The target is an SH3 domain-containing protein from Devosia limi.

Target sequence: MLKPSRFNIALPEVEVLYFFPPDTFVLAACDYDRPYDEPISVSKGALVRPVTDGSMDTDFMGWTWCVGVDGRAGWTPNSWCEPSEGGWRLQRDFSALELSVKKGDRLRVIYSESGFLFCETASGDRAWLPDAVTALEVLADTRAPAA

Starting binder sequence: MKRRIRVDDLVDKNGRKLEEVVETVEKTVEETAGSTPTFIEVEKLSEGTIRIVAEVEAYESDIYDVLIEAVEKLYEEFGLKAFFEVYFRRKRR

The two are predicted to dock like this:
Amino acid sequence: MLKPSRFNIALPEVEVLYFFPPDTFVLAACDYDRPYDEPISVSKGALVRPVTDGSMDTDFMGWTWCVGVDGRAGWTPNSWCEPSEGGWRLQRDFSALELSVKKGDRLRVIYSESGFLFCETASGDRAWLPDAVTALEVLADTRAPAA
Amino acid sequence: MKRRIRVDDLVDKNGRKLEEVVETVEKTVEETAGSTPTFIEVEKLSEGTIRIVAEVEAYESDIYDVLIEAVEKLYEEFGLKAFFEVYFRRKRR
Repeated sequence: MLKPSRFNIALPEVEVLYFFPPDTFVLAACDYDRPYDEPISVSKGALVRPVTDGSMDTDFMGWTWCVGVDGRAGWTPNSWCEPSEGGWRLQRDFSALELSVKKGDRLRVIYSESGFLFCETASGDRAWLPDAVTALEVLADTRAPAA
Repeated sequence: MKRRIRVDDLVDKNGRKLEEVVETVEKTVEETAGSTPTFIEVEKLSEGTIRIVAEVEAYESDIYDVLIEAVEKLYEEFGLKAFFEVYFRRKRR
């Protein structure tokens, strides 16, 4: 079952984050091909250049197109960065890599950030997947979390 | 400033009461993030499964690592599956 946008409740001054128990899974509700094969991937403390002139836009509030020193670029969560001389600095390690999935693929979900789920594959790889292409597995005897 | 929901019949797999679990989470967040939660509410969803709603003003550290650790700790140490919903305000710069 697809539950679009249930985890994308981000406001400029107030953010809502969802964290899940270790055994929480989502299913891919459709095929999805990641849009970038080599997006930005940086370590904590890296300086990146945010593109704020309107040339890069997205429907997901809370992400900004950033370019790393090696020229790789990608949608970067605003909340993971702080202003610094010459750009923004990442406050933790970050890769913008997304998963490519087939309908029915099962992924462990760790948390959600601004409309994207951070997931782990069966092989242990961690990457992003848009919330809208997933459905949370039904939990027996539980109410759905408020969104 | 902060609120607790007392649920006397909610215990972890080792018999600890829910308020002890909540206090552990609050202490972990405060010590790691440098911010005291403005409220915490806990709801039992089913046996062994809870929903936690909290508001924090964490800014000076990475709240993500703290909360991931808290959810994993609740699972590993208390046997509780926690769906953690967190509201936070970023400190203005």

All structures and effects on binding described here are computed, and none has been tested by experiment.

## Mutant 1: Y75H

Y75, in the binder's second helix, rests against target P22. What does the smaller ring of Y75H do?

Prediction: The mutant performs about as well as the starting sequence, which remains the parent. H75 still meets P22, suggesting that either ring can cover this proline.

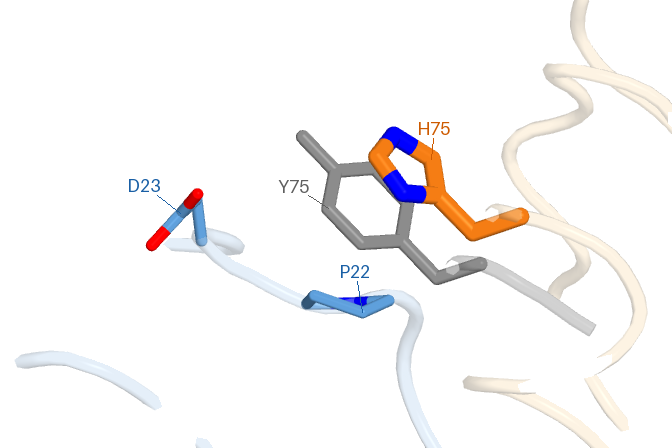
Y75H near target P22 and D23, with the old side chain gray, the new one orange and target residues blue. Here and below, any dashes link polar atoms that lie close in one sampled model; the discussion ignores those that don't recur across predictions.

## Mutant 2: R51M

R51, in the binder's second strand, only grazes target A146. Does R51M matter?

Prediction: The mutant outperforms in silico and becomes the parent sequence. M51 has no stable target contact, although binder F84 now meets target F19. The benefit may be indirect, since the contacts at position 51 do not explain it.

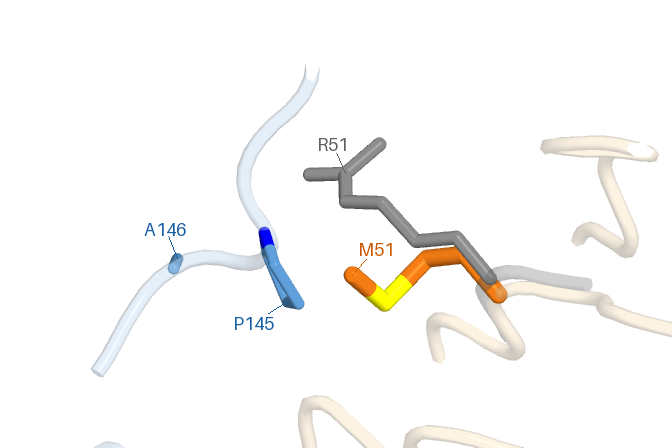
R51M with target P145 and A146.

## Mutant 3: S61D+K81R

Binder S61, in helix 2, touches target Q91, while binder K81, in strand 3, lies against target P21 and forms a salt bridge with D23. How does S61D+K81R fare?

Prediction: The predicted effect is positive, and both mutations join the parent sequence. D61 brushes target K44, and R81 keeps the lysine's contacts. Binder V71 and Y75 gain contact with target P22 and D23, respectively, while binder D65 loses its salt bridge to target R92. Better charge pairing may contribute, but neither mutation can be credited alone.

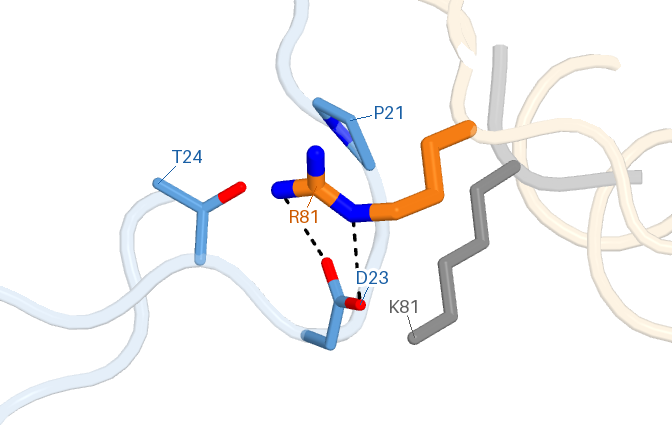
K81R with target P21, D23 and T24.

## Mutant 4: L67M+R81Q

Binder L67, in helix 2, sits against target F19, and binder R81 engages target P21 and D23. What follows from L67M+R81Q?

Prediction: Predicted affinity is lower, so the parent sequence stays. M67 still meets F19. Q81 touches target P21 and T142 but loses D23, as does binder Y75. The missing salt bridge is a plausible cause, though L67M may share the blame.

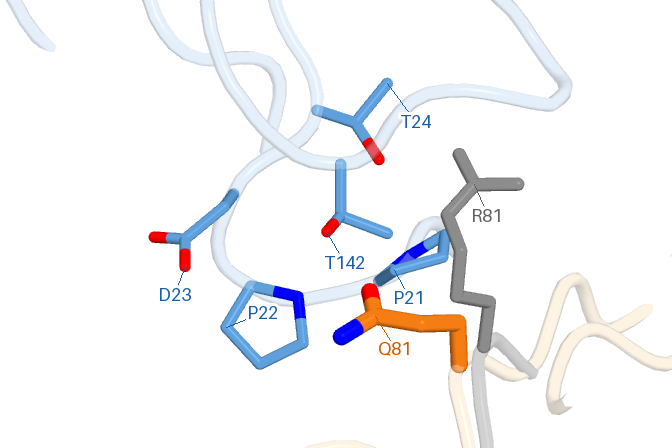
R81Q with target P21, P22, D23, T24 and T142.

## Mutant 5: I68V

Binder I68, in helix 2, nestles among target F19, I110 and Y111. What happens when I68V removes one carbon?

Prediction: The mutant comes out behind in the prediction and is dropped. V68 reaches the same residues, but probably fills this hydrophobic patch less completely. A new salt bridge from binder E72 to target R108 apparently does not compensate.

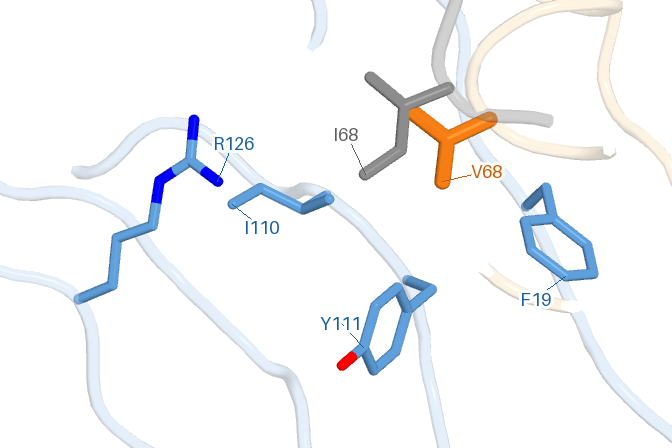
I68V with target F19, I110, Y111 and R126.

## Mutant 6: Y64N+F88Q

Binder Y64, in helix 2, contacts target L17, W80, R92 and Y111, hydrogen-bonding to W80. Binder F88, in strand 3, covers target E15 and L17 and pairs with E15 through the backbone. What is the effect of Y64N+F88Q?

Prediction: The mutant is less likely to bind, by the model, and is set aside. N64 trades target L17 for F19 and moves its hydrogen bond to target R92. Q88 loses the backbone pairing and merely skims target S79. Removing both rings probably uncovers hydrophobic surface and loosens the strand.

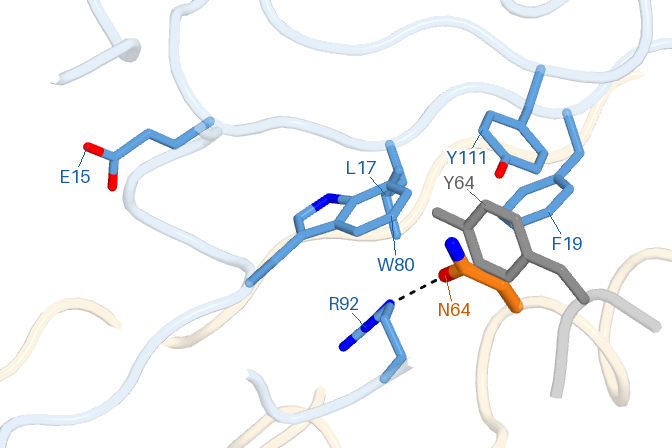
Y64N with target E15, L17, F19, W80, R92 and Y111.

## Mutant 7: Y64H

Y64H keeps an aromatic ring where the binder's tyrosine meets target L17, W80, R92 and Y111. How does it compare?

Prediction: Predicted affinity is essentially unchanged, and the parent sequence keeps Y64. H64 retains those neighbors, adds target F19 and hydrogen-bonds to target R92 instead of W80. A smaller ring seems sufficient here.

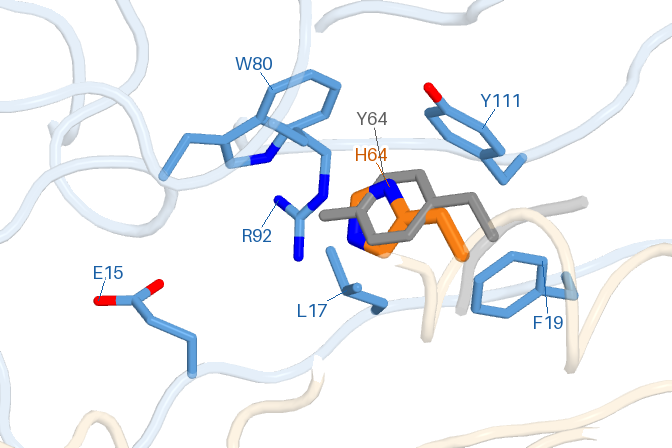
Y64H with target E15, L17, F19, W80, R92 and Y111.

## Mutant 8: E60I

Binder E60, in helix 2, makes no lasting contact with the target. What does E60I change?

Prediction: The mutant comes out ahead in the prediction and is the new parent sequence. I60 settles against target W80 and Q91, probably because a nonpolar side chain suits the tryptophan better than a carboxylate does. Binder I63 gains target L17, and binder Y64 and Y75 hydrogen-bond to target E113 and D23, respectively. Binder V86 loses target F19, and binder R90 loses a backbone bond to target E13.

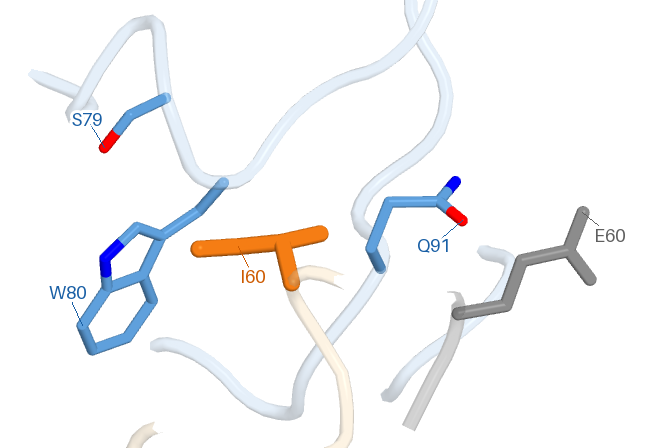
E60I with target S79, W80 and Q91, the old binder superimposed on the new pose.

## Mutant 9: R90K

Binder R90, in strand 3, touches target L11, hydrogen-bonds to the target backbone at S79 and C81, and forms a salt bridge with E82. What comes of R90K, which preserves the charge?

Prediction: The predicted effect is strongly negative, so R90 stays. The binder shifts, and K90 has only glancing contact with target E13 and S79. Binder I63 and R89 lose target L17 and V14. Arginine's broad guanidinium group probably sustains a hydrogen-bond network that lysine holds less reliably.

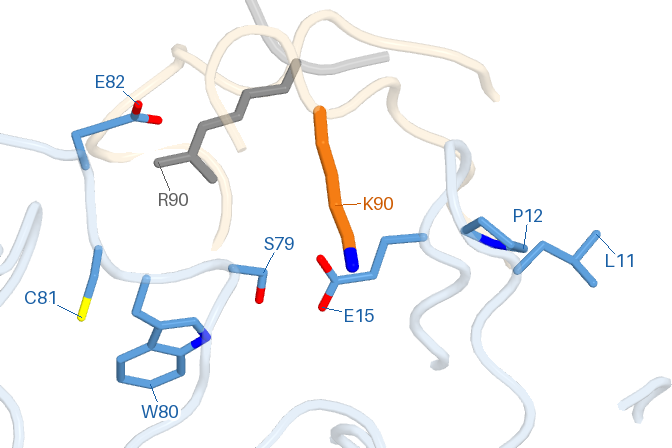
R90K with target L11, P12, E15, S79, W80, C81 and E82.

## Mutant 10: E85I+F88L

In binder strand 3, E85 lies over target V16 and Y18, and F88 over target E15 and L17. How does E85I+F88L perform?

Prediction: It underperforms in silico by a wide margin and is discarded. I85 keeps only Y18, while L88 keeps E15 and its backbone bond but loses L17. Binder I60 also leaves target W80 and Q91. Leucine may lack the ring's reach, although either mutation could contribute.

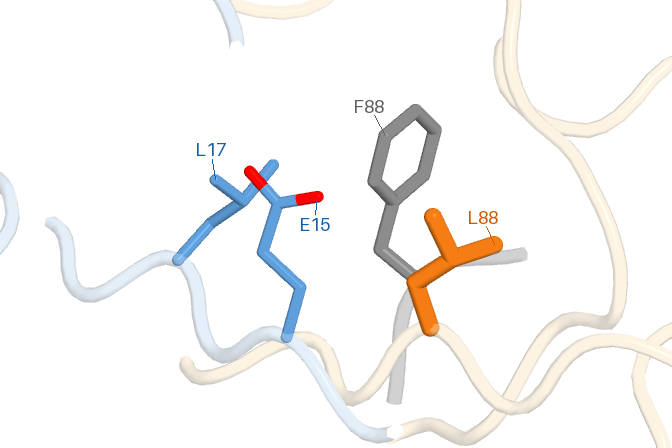
F88L with target E15 and L17.

## Mutant 11: F88L+R90K

Binder F88 covers target E15 and L17, and binder R90 links target L11, S79, C81 and E82. What does F88L+R90K yield?

Prediction: Predicted affinity is lower, and the parent sequence stands. L88 again misses L17. K90 loses L11 but keeps the S79, C81 and E82 interactions and adds a backbone bond to target E13. That retained network may explain why the penalty is smaller than for R90K alone.

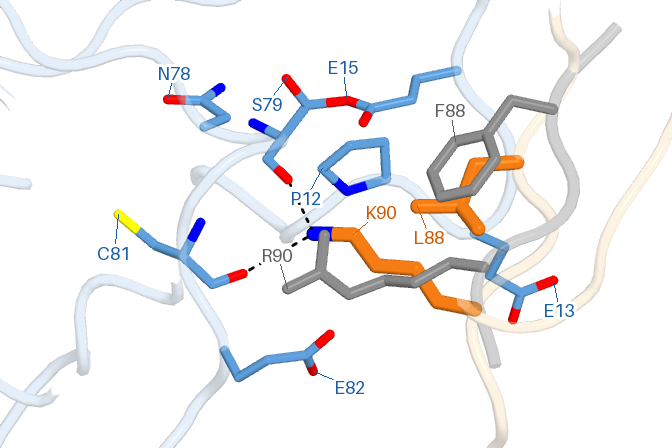
F88L+R90K with target P12, E13, E15, N78, S79, C81 and E82.

## Mutant 12: E85I+R92H

Binder E85 contacts target V16 and Y18, while the binder's own R92, in its terminal loop, grazes target L11. Where does E85I+R92H land?

Prediction: It falls behind the parent sequence in the prediction and is not kept. I85 loses V16, and H92 hydrogen-bonds to target E82. This pair alone cannot show which mutation carries the cost.

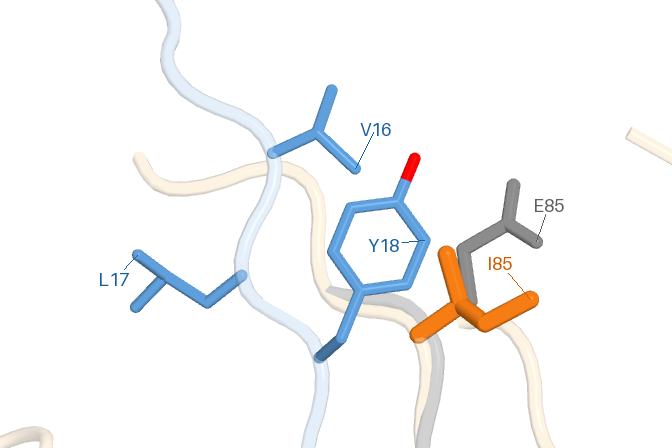
E85I with target V16, L17 and Y18.

## Mutant 13: M51R+R90K

Binder M51 has no persistent target partner, whereas binder R90 engages target L11, S79, C81 and E82. What results from M51R+R90K?

Prediction: By the model, this mutant is far less likely to bind, and it is dropped. R51 also lacks a stable contact. K90 touches target E13 and E82 and bonds to the backbone of E13 and C81, but loses the salt bridge and the S79 bond. The weakened network and the reversal of R51M probably both count.

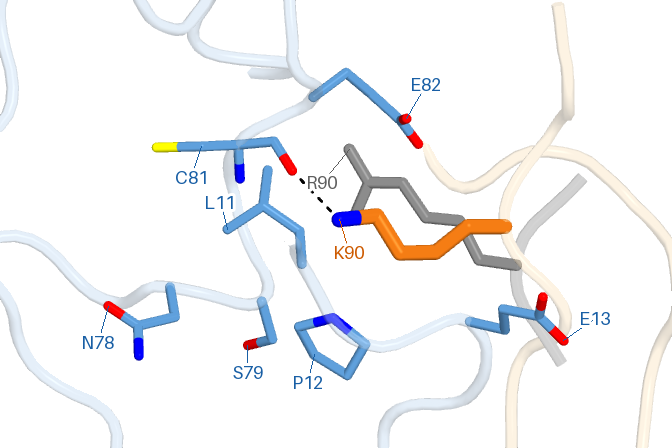
R90K with target L11, P12, E13, N78, S79, C81 and E82.

## Mutant 14: V71A+R93K

Binder V71, in helix 2, leans on target P21 and P22, and the binder's terminal R93 skims target Q91. How does V71A+R93K turn out?

Prediction: Predicted affinity is much lower, so neither mutation is kept. A71 hardly reaches P22, K93 has no lasting contact, and binder I60 and I63 lose their target partners. Alanine is probably too small to cover the prolines, though its effect is not isolated.

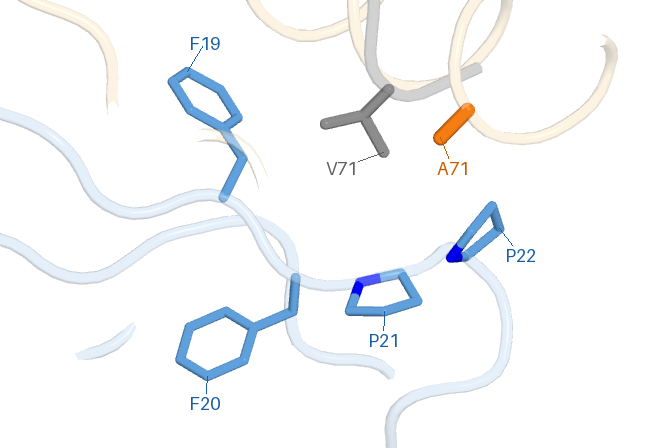
V71A with target F19, F20, P21 and P22.

## Mutant 15: R92H

Binder R92 makes only light contact with target L11. What does R92H do by itself?

Prediction: The predicted effect is neutral, and the parent sequence stays. H92 just brushes target E82, suggesting a tolerant position. This points to E85I as the likelier liability in mutant 12.

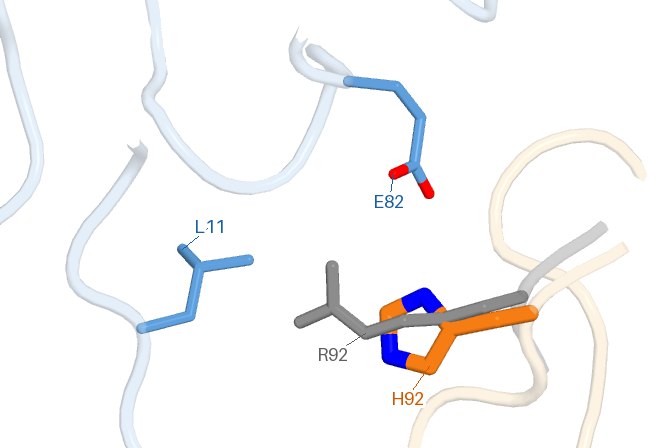
R92H with target L11 and E82.

## Mutant 16: A82V+Y87W

In binder strand 3, A82 lightly contacts target F19, F20 and P21, and Y87 rests on target V14 and V16. What happens when A82V+Y87W enlarges both?

Prediction: The mutant underperforms heavily in silico and is set aside. Both residues keep their partners, but binder I63 loses target L17, and binder V71 loses target P21 and P22. Added bulk at either site may disturb the seating of helix 2.

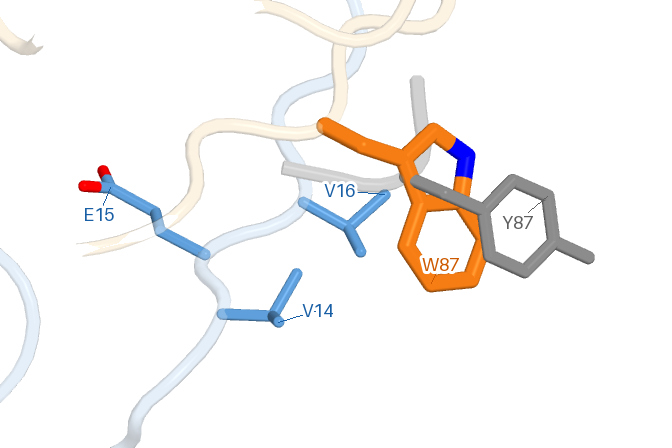
Y87W with target V14, E15 and V16.

## Mutant 17: R81Y+E85I

Binder R81 meets target P21 and pairs with D23, while binder E85 spans target V16 and Y18. What does R81Y+E85I bring?

Prediction: The mutant comes out far behind in the prediction, leaving the parent sequence in place. Y81 retains only P21, and I85 only Y18. Like glutamine, tyrosine cannot form the D23 salt bridge, which probably adds to the cost of E85I.

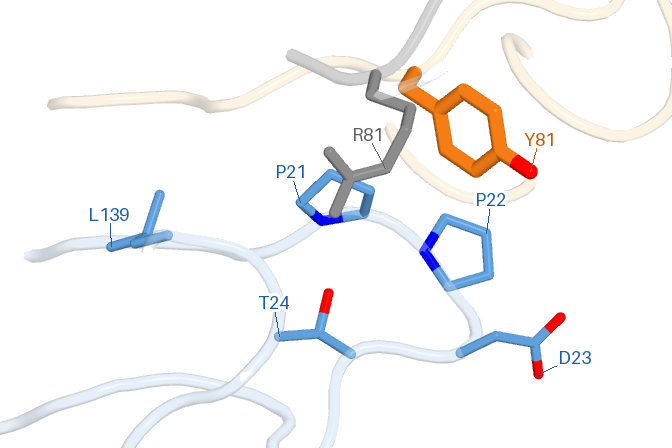
R81Y with target P21, P22, D23, T24 and L139.

## Mutant 18: D61E+E85P

Binder D61 now forms a salt bridge with target K44, and binder E85 touches target V16 and Y18. How does D61E+E85P compare?

Prediction: The mutant is roughly level in silico, and the parent sequence is retained. E61 only grazes target K44, Q91 and R92, P85 keeps just Y18, and binder V71 leaves target P21 and P22. The contacts do not explain this tolerance. Since P85 also gives up V16, that loss alone is unlikely to account for the E85I results.

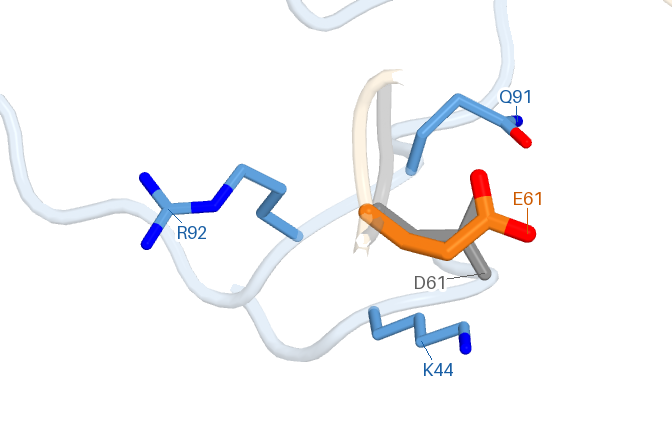
D61E with target K44, Q91 and R92.

## What the predictions favor

The best design carries R51M+E60I+S61D+K81R. Its predicted affinity is far higher than that of the starting sequence, and its interface is modeled with confidence.

Final binder sequence: MKRRIRVDDLVDKNGRKLEEVVETVEKTVEETAGSTPTFIEVEKLSEGTIMIVAEVEAYIDDIYDVLIEAVEKLYEEFGLRAFFEVYFRRKRR

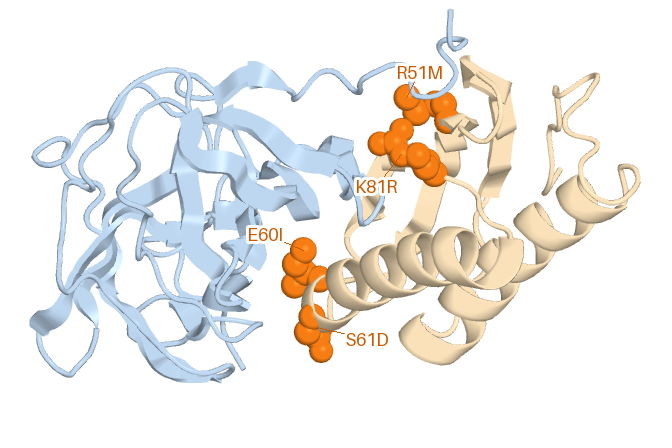
The final complex, with the target pale blue, the binder pale orange and side chains that differ from the start as orange spheres.

The predictions favor a binder that lays a strand and a helix along the target. In the strand, binder F84, V86 and F88 pair through the backbone with target F19, L17 and E15. An arginine is favored at each end, with binder R81 facing target D23 and binder R90 holding target S79, C81 and E82.

On the helix, the model favors nonpolar side chains large enough to cover the surface: binder I60 on target W80, I68 on target F19, I110 and Y111, and probably V71 on target P21 and P22. Binder positions 64 and 75 accept either tyrosine or histidine, and an acidic residue at 61 complements target K44. Away from the interface, methionine is preferred to arginine at binder position 51.

The clearest binder mutations to avoid are R90K and I68V, conservative as they look. Evidence from paired mutations also argues against removing the charge at 81, replacing the ring at 88, shrinking 71, placing isoleucine at 85, or enlarging 82 and 87 together.